# Substitutions in an antibody Fv facing a Rieske domain-containing protein

The starting design is an antibody Fv modelled against a Rieske domain-containing protein from Dysgonomonas.

Target: MTNTIKRLTVLTIIFSLWGCEKSENMSTSIPDRPVNIVINTKTQHQFNEPYYRKSYNDQGYGGVLVINYSSGPEVNLAAFDKACPYEAAANNRVDSLNILQVQCPKCKSIFEIGDGTGRCKSGPSTERLRKYYINKNGDTYRIQN

Starting design: VH: EVKLLESGPGLVQPSQTLSLTCTVSGFSVTSYIMSWVRQPPGKGLEWIAAIFPNGAKLYNSALKSRLSINRDTSKSQVFLKMNSLQTEDTAIYFCTRLDYDGNIDYWGPGTMVTVSS VL: DIQMTQSPPSLSASLGDKVTITCQASQDIGLALAWYQQKPGKAPRQLIRYTSELDLGTPSRFSGSGSGRDFSFSISNVASEDIASYYCLQPGHLFTFGAGTKLEIK

Co-folded model of the target and the binder:
Amino acid sequence: MTNTIKRLTVLTIIFSLWGCEKSENMSTSIPDRPVNIVINTKTQHQFNEPYYRKSYNDQGYGGVLVINYSSGPEVNLAAFDKACPYEAAANNRVDSLNILQVQCPKCKSIFEIGDGTGRCKSGPSTERLRKYYINKNGDTYRIQN
Amino acid sequence: EVKLLESGPGLVQPSQTLSLTCTVSGFSVTSYIMSWVRQPPGKGLEWIAAIFPNGAKLYNSALKSRLSINRDTSKSQVFLKMNSLQTEDTAIYFCTRLDYDGNIDYWGPGTMVTVSS
Amino acid sequence: DIQMTQSPPSLSASLGDKVTITCQASQDIGLALAWYQQKPGKAPRQLIRYTSELDLGTPSRFSGSGSGRDFSFSISNVASEDIASYYCLQPGHLFTFGAGTKLEIK
Repeated sequence: MTNTIKRLTVLTIIFSLWGCEKSENMSTSIPDRPVNIVINTKTQHQFNEPYYRKSYNDQGYGGVLVINYSSGPEVNLAAFDKACPYEAAANNRVDSLNILQVQCPKCKSIFEIGDGTGRCKSGPSTERLRKYYINKNGDTYRIQN
Repeated sequence: EVKLLESGPGLVQPSQTLSLTCTVSGFSVTSYIMSWVRQPPGKGLEWIAAIFPNGAKLYNSALKSRLSINRDTSKSQVFLKMNSLQTEDTAIYFCTRLDYDGNIDYWGPGTMVTVSS
Repeated sequence: DIQMTQSPPSLSASLGDKVTITCQASQDIGLALAWYQQKPGKAPRQLIRYTSELDLGTPSRFSGSGSGRDFSFSISNVASEDIASYYCLQPGHLFTFGAGTKLEIK
């Protein structure tokens, strides 16, 4: 009886740890494709507005979505490939579900974009949206690979 | 139970500043997007402003220069200010909450604001 | 900003009719469109999210369809409790309502 209780306790701890590792990976299912986007917030003033976003459908694999996920006067940009990482097809792009989230129209996976992570919140995807590195210098943001 | 209740001045004069308060219960104002929607008598709905959990503020582009949205977490309140009132600002003003998926899931009963000299 | 053009501005229907309301977006909004009902003297209530997904408690005689820029909302078998104004909303950028459609029963 004591050994059985100890084994159940260990299994419970292991399962609890597994439940805490959601949305851990960047997408590896989306191929590397050219991205060359330059944003200057002094000339493209809309990027200074919180949650402003713009799509560049000729960039990357499925297109690139750039969002200002900042809460305040500072600008914080994130850039995501629009291809759903579960479907992994260039023509299967996520669509706006609301101002914080996008959704794959086929598999129905929902991804968070309002916090800059691209993590899958619900649905079959185990990968987050592919996120591109942004090099900031003053008011200029370069998304180049 | 989620509740939203608007309060405001009722009657105001042109050129004055409108101040509205939404008092909520059953949730934290920092856990949801809070917004304001207005409706002139006999007319349609117009979204005005929102404040996000992280403090970001969004405004209707046509009204942005006259608007300010704020909140006070300790009082469970959301505030709307609108400067330079005109008669066309006469409307019912609704406080709203957006659900976890970003849909408007709760509306207050609304408060009537009449702008008239 | 995204404009939503809703038509018609008003409808008269007999009980049991099918009615259809349309919204057109000024830009492609994918499937990010909701439909709201407002009964006289009441706050609005959401009926449909994401173009065609009925909210909990929405009767099955309500339906929505469309994508991109062109969207439709239909009520089959119109009942007296359907007397209301109906609004589309795009929530994907800022929030933009259609101008509304007032439904009356003959």

H: and L: mark the heavy and light chains, each numbered sequentially, and residues without a prefix belong to the target. In CDR-H2, H:F52 lies against Y51, I99 and L100, H:N54 hydrogen-bonds to Y51, H:A56 meets Y51 and S71, and H:L58 rests on P50. Framework residue H:K64 forms a salt bridge with E49, and H:D101 makes a backbone hydrogen bond to N98. L:A32 and L:Y50 contact L97, while L:G92 makes a backbone hydrogen bond to R53.

All structures and outcomes here come from modelling, and none has been checked by experiment. Each mutant is compared with the template, the best design up to that point.

1. What does A to L at position H:56 do? Predicted binding is weaker. The alanine fits against Y51 and S71, whereas the mutant cannot be placed reliably on the target. Leucine probably needs more room than this part of CDR-H2 offers.

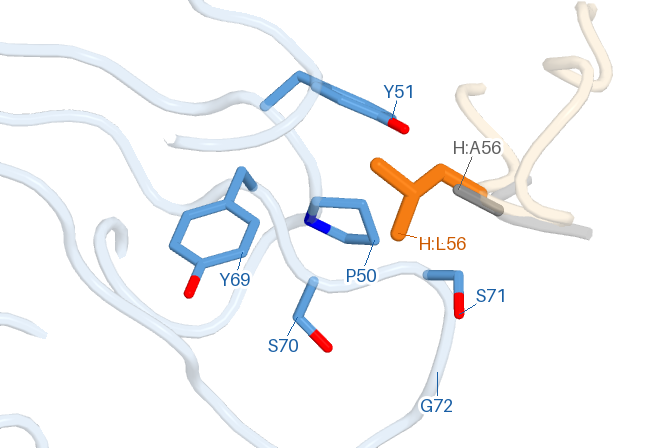
A to L at H:56, laid onto the template's pose near target P50, Y51 and S71, with the old side chain gray, the new one orange and target residues blue. These views use one predicted model apiece and draw its polar contacts as dashes; a bond that most other predictions lack is treated as absent in the text.

2. How does I to L at position H:33, in CDR-H1, fare? It scores below the template. Isoleucine only grazes L100, yet its isomer leaves the binding pose uncertain. So faint a contact does not explain the result, though branching may matter for supporting nearby loops.

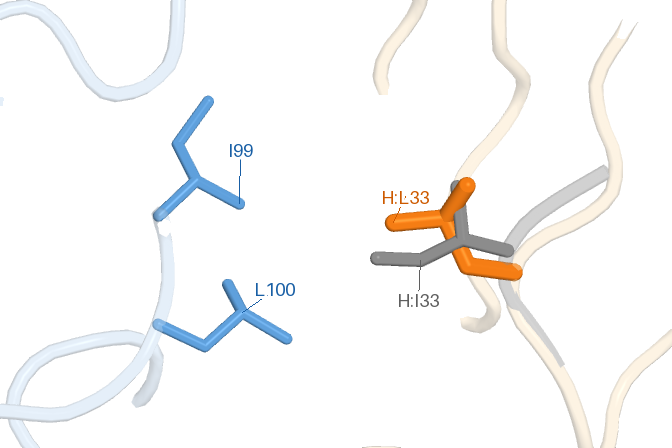
I to L at H:33, with target I99 and L100.

3. What follows from G to K at position L:92, in CDR-L3? The substitution is computed to be unfavorable. Glycine makes a backbone hydrogen bond to R53, and with lysine no dependable pose emerges. A positive charge beside that arginine is a plausible cause.

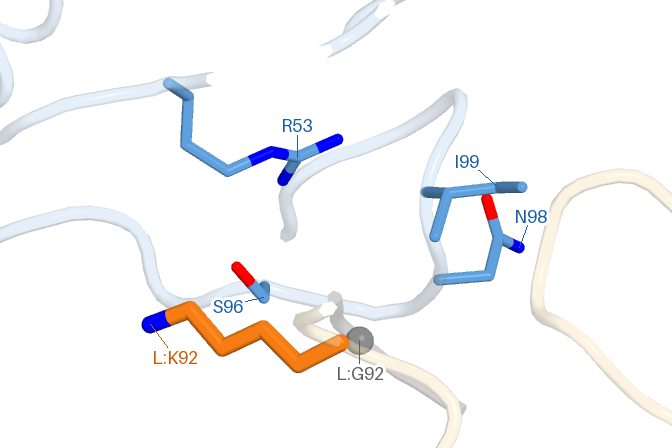
G to K at L:92, laid onto the template's pose near target R53, S96, N98 and I99.

4. What about G to L at position H:55? It is predicted to be harmful, and the template stays. The glycine just brushes S71, and the mutant has no well-defined placement. This CDR-H2 turn may need a backbone shape that glycine adopts more easily.

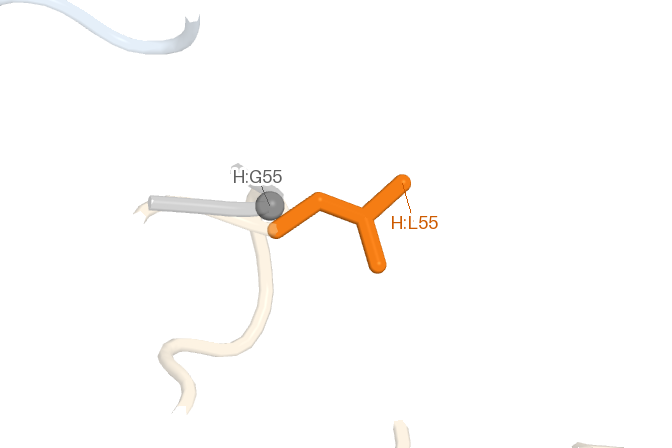
G to L at H:55, with no target residue close enough to draw.

5. How does Y to D at position H:100, in CDR-H3, compare? This mutant scores above the template and replaces it. Tyrosine only skims Q101 and K121, while aspartate engages both through backbone hydrogen bonds. A smaller side chain may let the loop settle more comfortably.

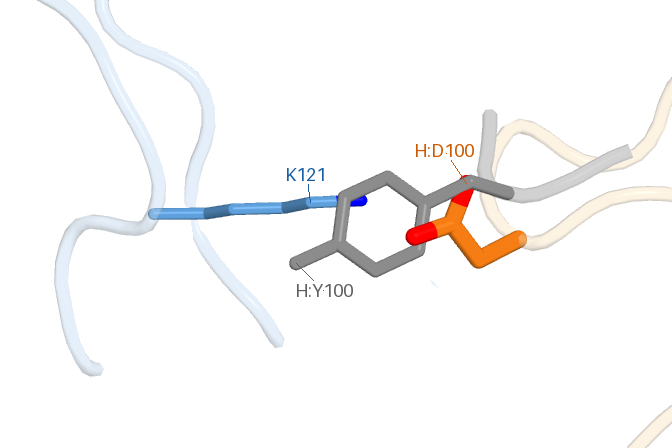
Y to D at H:100, with target K121.

6. What is the effect of H to V at position L:93? Predicted binding is much weaker. Valine presses against R53, which histidine hardly reaches, but the pose shifts. H:L58 gains contact with I99 and L:E53 a salt bridge with K108, while H:F52 leaves Y51 and L:P91 loses its backbone bond with I99. The new contacts apparently cannot replace the old.

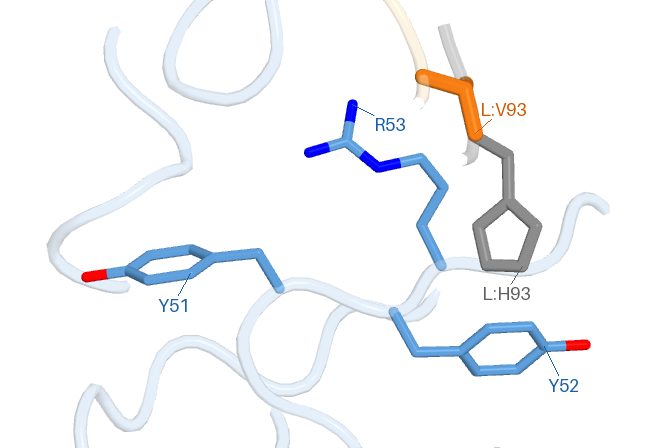
H to V at L:93, with target Y51, Y52 and R53.

7. What happens with D to T at position H:100? It is computed to be favorable, and threonine is carried forward. The backbone bonds to Q101 and K121 fade to glancing contacts, while the bond from L:G92 to R53 is regained. Neither those bonds nor a negative charge seems essential here. Both replacements for tyrosine are small and polar, but the contacts do not settle why threonine does better.

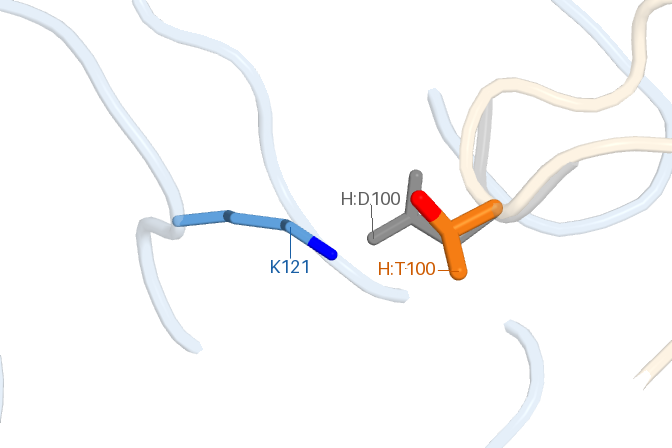
D to T at H:100, with target K121.

8. How does L to K at position L:94 turn out? Predicted binding is stronger, so lysine enters the template. Leucine makes only marginal contact with I99, whereas lysine lies along E49 and forms a salt bridge with it. H:L58 also gains contact with E49. Pairing with this acidic loop residue likely explains the gain.

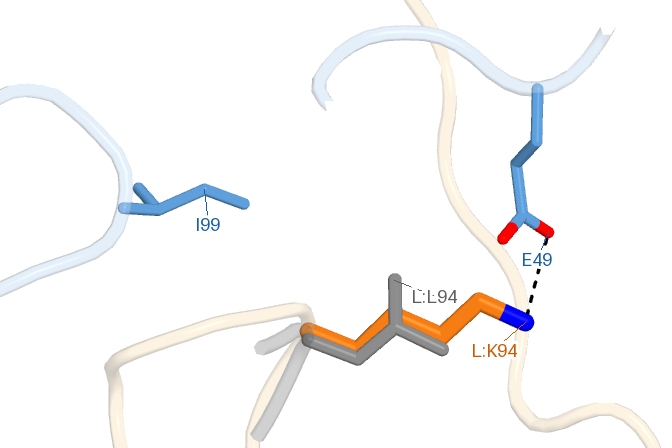
L to K at L:94, with target E49 and I99.

9. What comes of I to F at position L:29, in CDR-L1? The mutant scores below the template. Either residue scarcely meets S96, but L:A32 now loses its packing and backbone bond with S96, and H:L58 leaves E49. The ring may distort the loop from within.

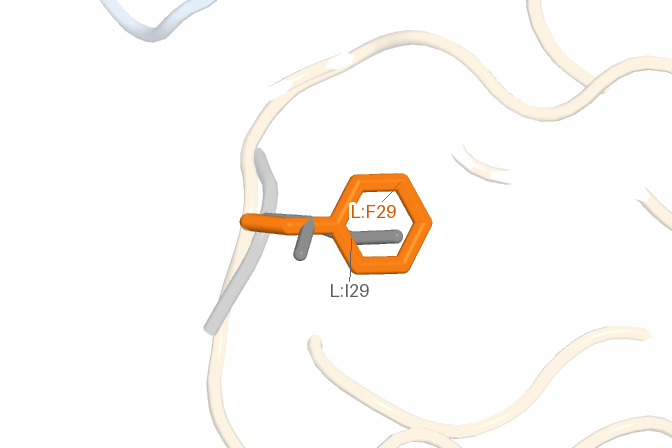
I to F at L:29, with no target residue close enough to draw.

10. Where does F to M at position L:95 lead? It is predicted to be harmful. Phenylalanine lightly touches I99, while methionine keeps no stable target contact. H:K64 gains a salt bridge with E49 and L:H93 a bond to the P50 backbone, but the L:P91–I99 and L:G92–R53 bonds disappear, as does H:L58's contact with E49. The ring probably braces CDR-L3.

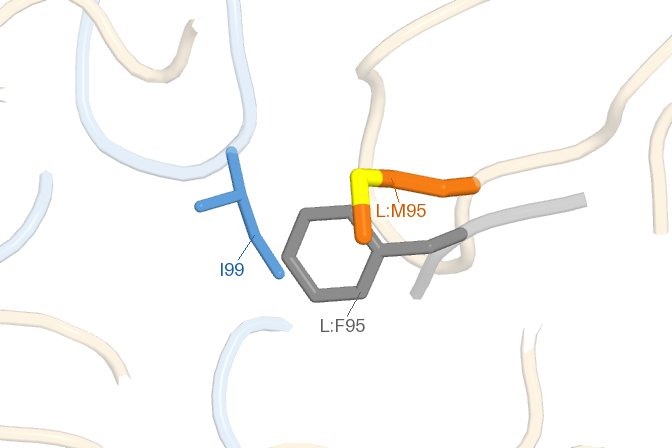
F to M at L:95, with target I99.

11. What does L to G at position H:58 bring? Predicted binding is far weaker. Leucine covers E49 and P50, and without it the model finds no convincing pose. Glycine removes a nonpolar surface suited to proline and may also loosen CDR-H2.

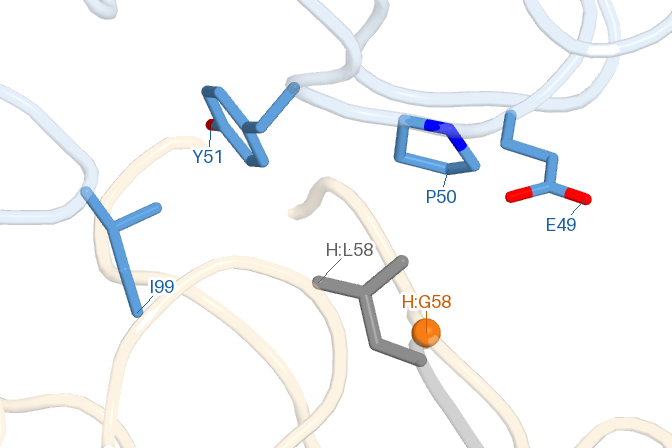
L to G at H:58, with target E49, P50, Y51 and I99.

12. How does A to R at position L:32 perform? It scores far below the template. Alanine nestles against S96 and L97, bonding backbone to backbone with S96. Arginine still meets L97 and hydrogen-bonds to the S96 backbone and Q103, but the pose moves. H:L58 gains I99, while H:F52 loses Y51, H:N54 loses S71 and H:A56 loses P50. Accommodating the long side chain seems to pull CDR-H2 out of place.

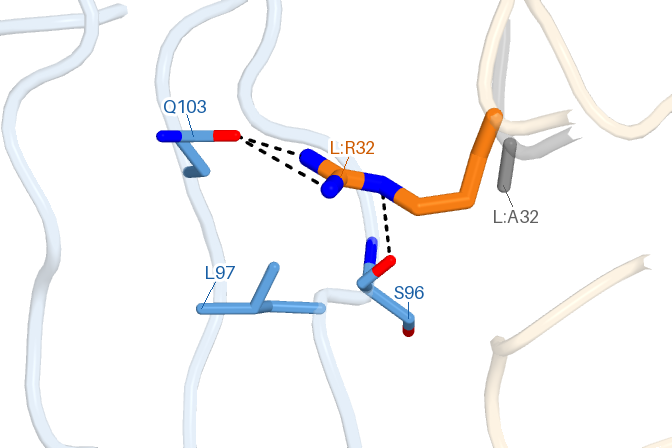
A to R at L:32, with the old binder laid onto the new pose near target S96, L97 and Q103.

13. What results from G to F at position L:92? The substitution is computed to be favorable and joins the template. The backbone bond to R53 persists, and the ring adds packing against R53 and S96. L:H93 now contacts E49 and hydrogen-bonds to the backbones of P50 and Y52, although H:L58 and L:K94 lose their packing with E49. Lysine's poor showing here therefore probably reflects charge more than size, since an aromatic face can suit arginine.

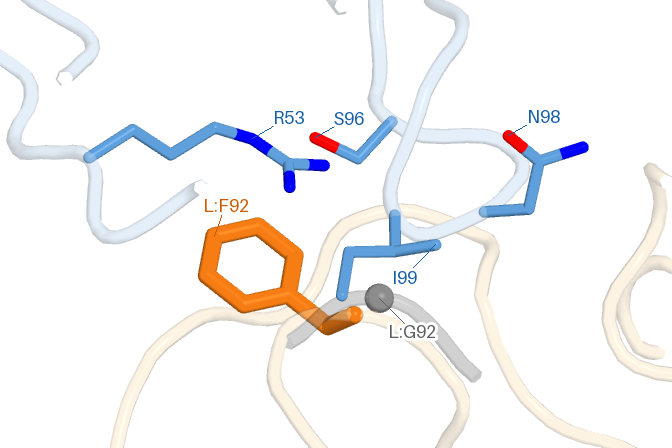
G to F at L:92, with target R53, S96, N98 and I99.

14. What about K to Y at position L:94? Predicted binding weakens, so lysine stays. The salt bridge gives way to faint contacts with E49 and I99, and L:H93 stops packing against E49. Like leucine, tyrosine lacks the positive charge this position appears to favor.

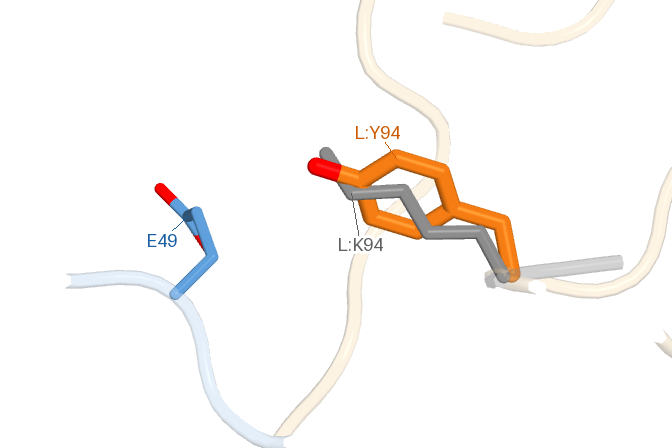
K to Y at L:94, with target E49.

15. How does A to P at position L:32 fare? It is predicted to be very harmful. Alanine's close fit with S96 and L97 dwindles, and its backbone bond goes. L:L31 loses its own backbone bond with S96 and its contact with L97, and L:P91 loses its bond with I99. Proline has no backbone NH and restricts the chain, which likely disrupts pairing with this strand.

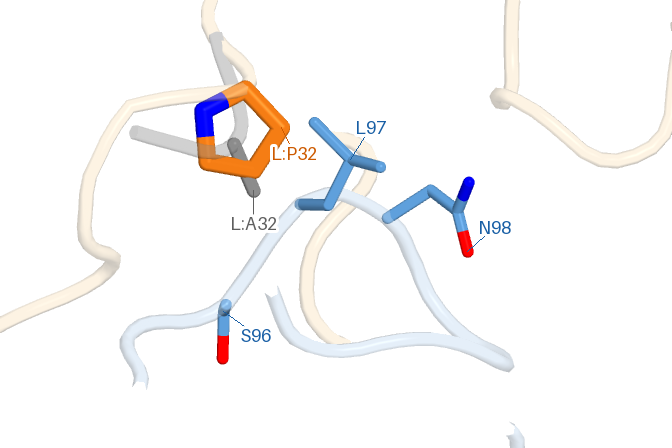
A to P at L:32, with target S96, L97 and N98.

16. What does P to E at position L:91 do? It is predicted to be harmless but no improvement, so proline remains. Both residues lie against N98 and bond backbone to backbone with I99. H:D101 gains a salt bridge with K121, to no evident benefit. The backbone seems to matter more here than the side chain.

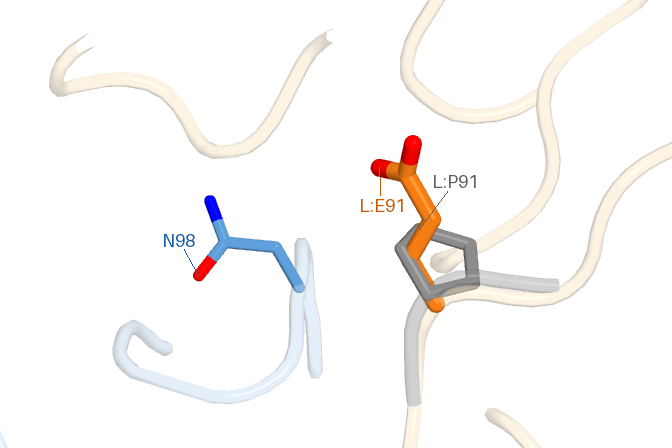
P to E at L:91, with the old binder laid onto the new pose near target N98.

The best design is mutant 13, which carries H:T100, L:F92 and L:K94. It scores far above the starting design, and its interface is predicted with confidence.

Final design: VH: EVKLLESGPGLVQPSQTLSLTCTVSGFSVTSYIMSWVRQPPGKGLEWIAAIFPNGAKLYNSALKSRLSINRDTSKSQVFLKMNSLQTEDTAIYFCTRLDTDGNIDYWGPGTMVTVSS VL: DIQMTQSPPSLSASLGDKVTITCQASQDIGLALAWYQQKPGKAPRQLIRYTSELDLGTPSRFSGSGSGRDFSFSISNVASEDIASYYCLQPFHKFTFGAGTKLEIK

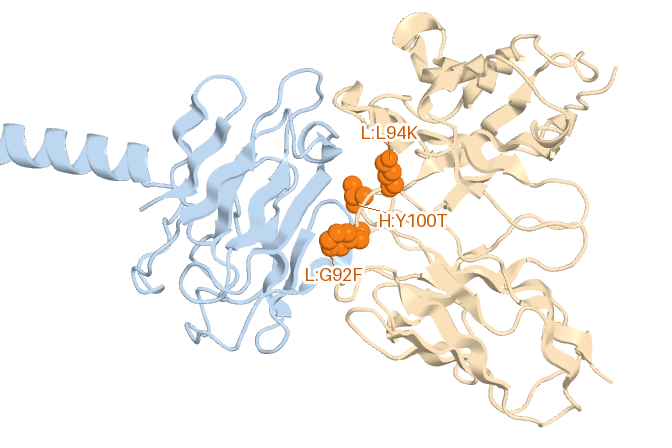
The final complex, with the target pale blue, the binder pale orange and side chains that differ from the start as orange spheres.

Against this target, the predictions favor backbone pairing from L:L31 and L:A32 to S96 and from L:91 to I99, with L:L31, L:A32 and L:Y50 gathered around L97. They favor an aromatic ring at L:92 against R53, histidine at L:93 to bond with the P50 and Y52 backbones, and a positive charge at L:94 for E49. On the heavy chain, H:F52 and H:N54 hold Y51, small H:A56 fits beside it, nonpolar H:L58 covers P50, and H:D101 bonds to N98. A small polar residue, preferably threonine, suits H:100.

The predictions argue against bulk at H:55 and H:56, lysine at L:92, arginine or proline at L:32, and removing the side chain at H:58. They also favor keeping H:I33, L:I29 and L:F95, which may shape the loops that meet the target. New contacts are a poor trade when they come with a shifted pose that takes H:F52 off Y51.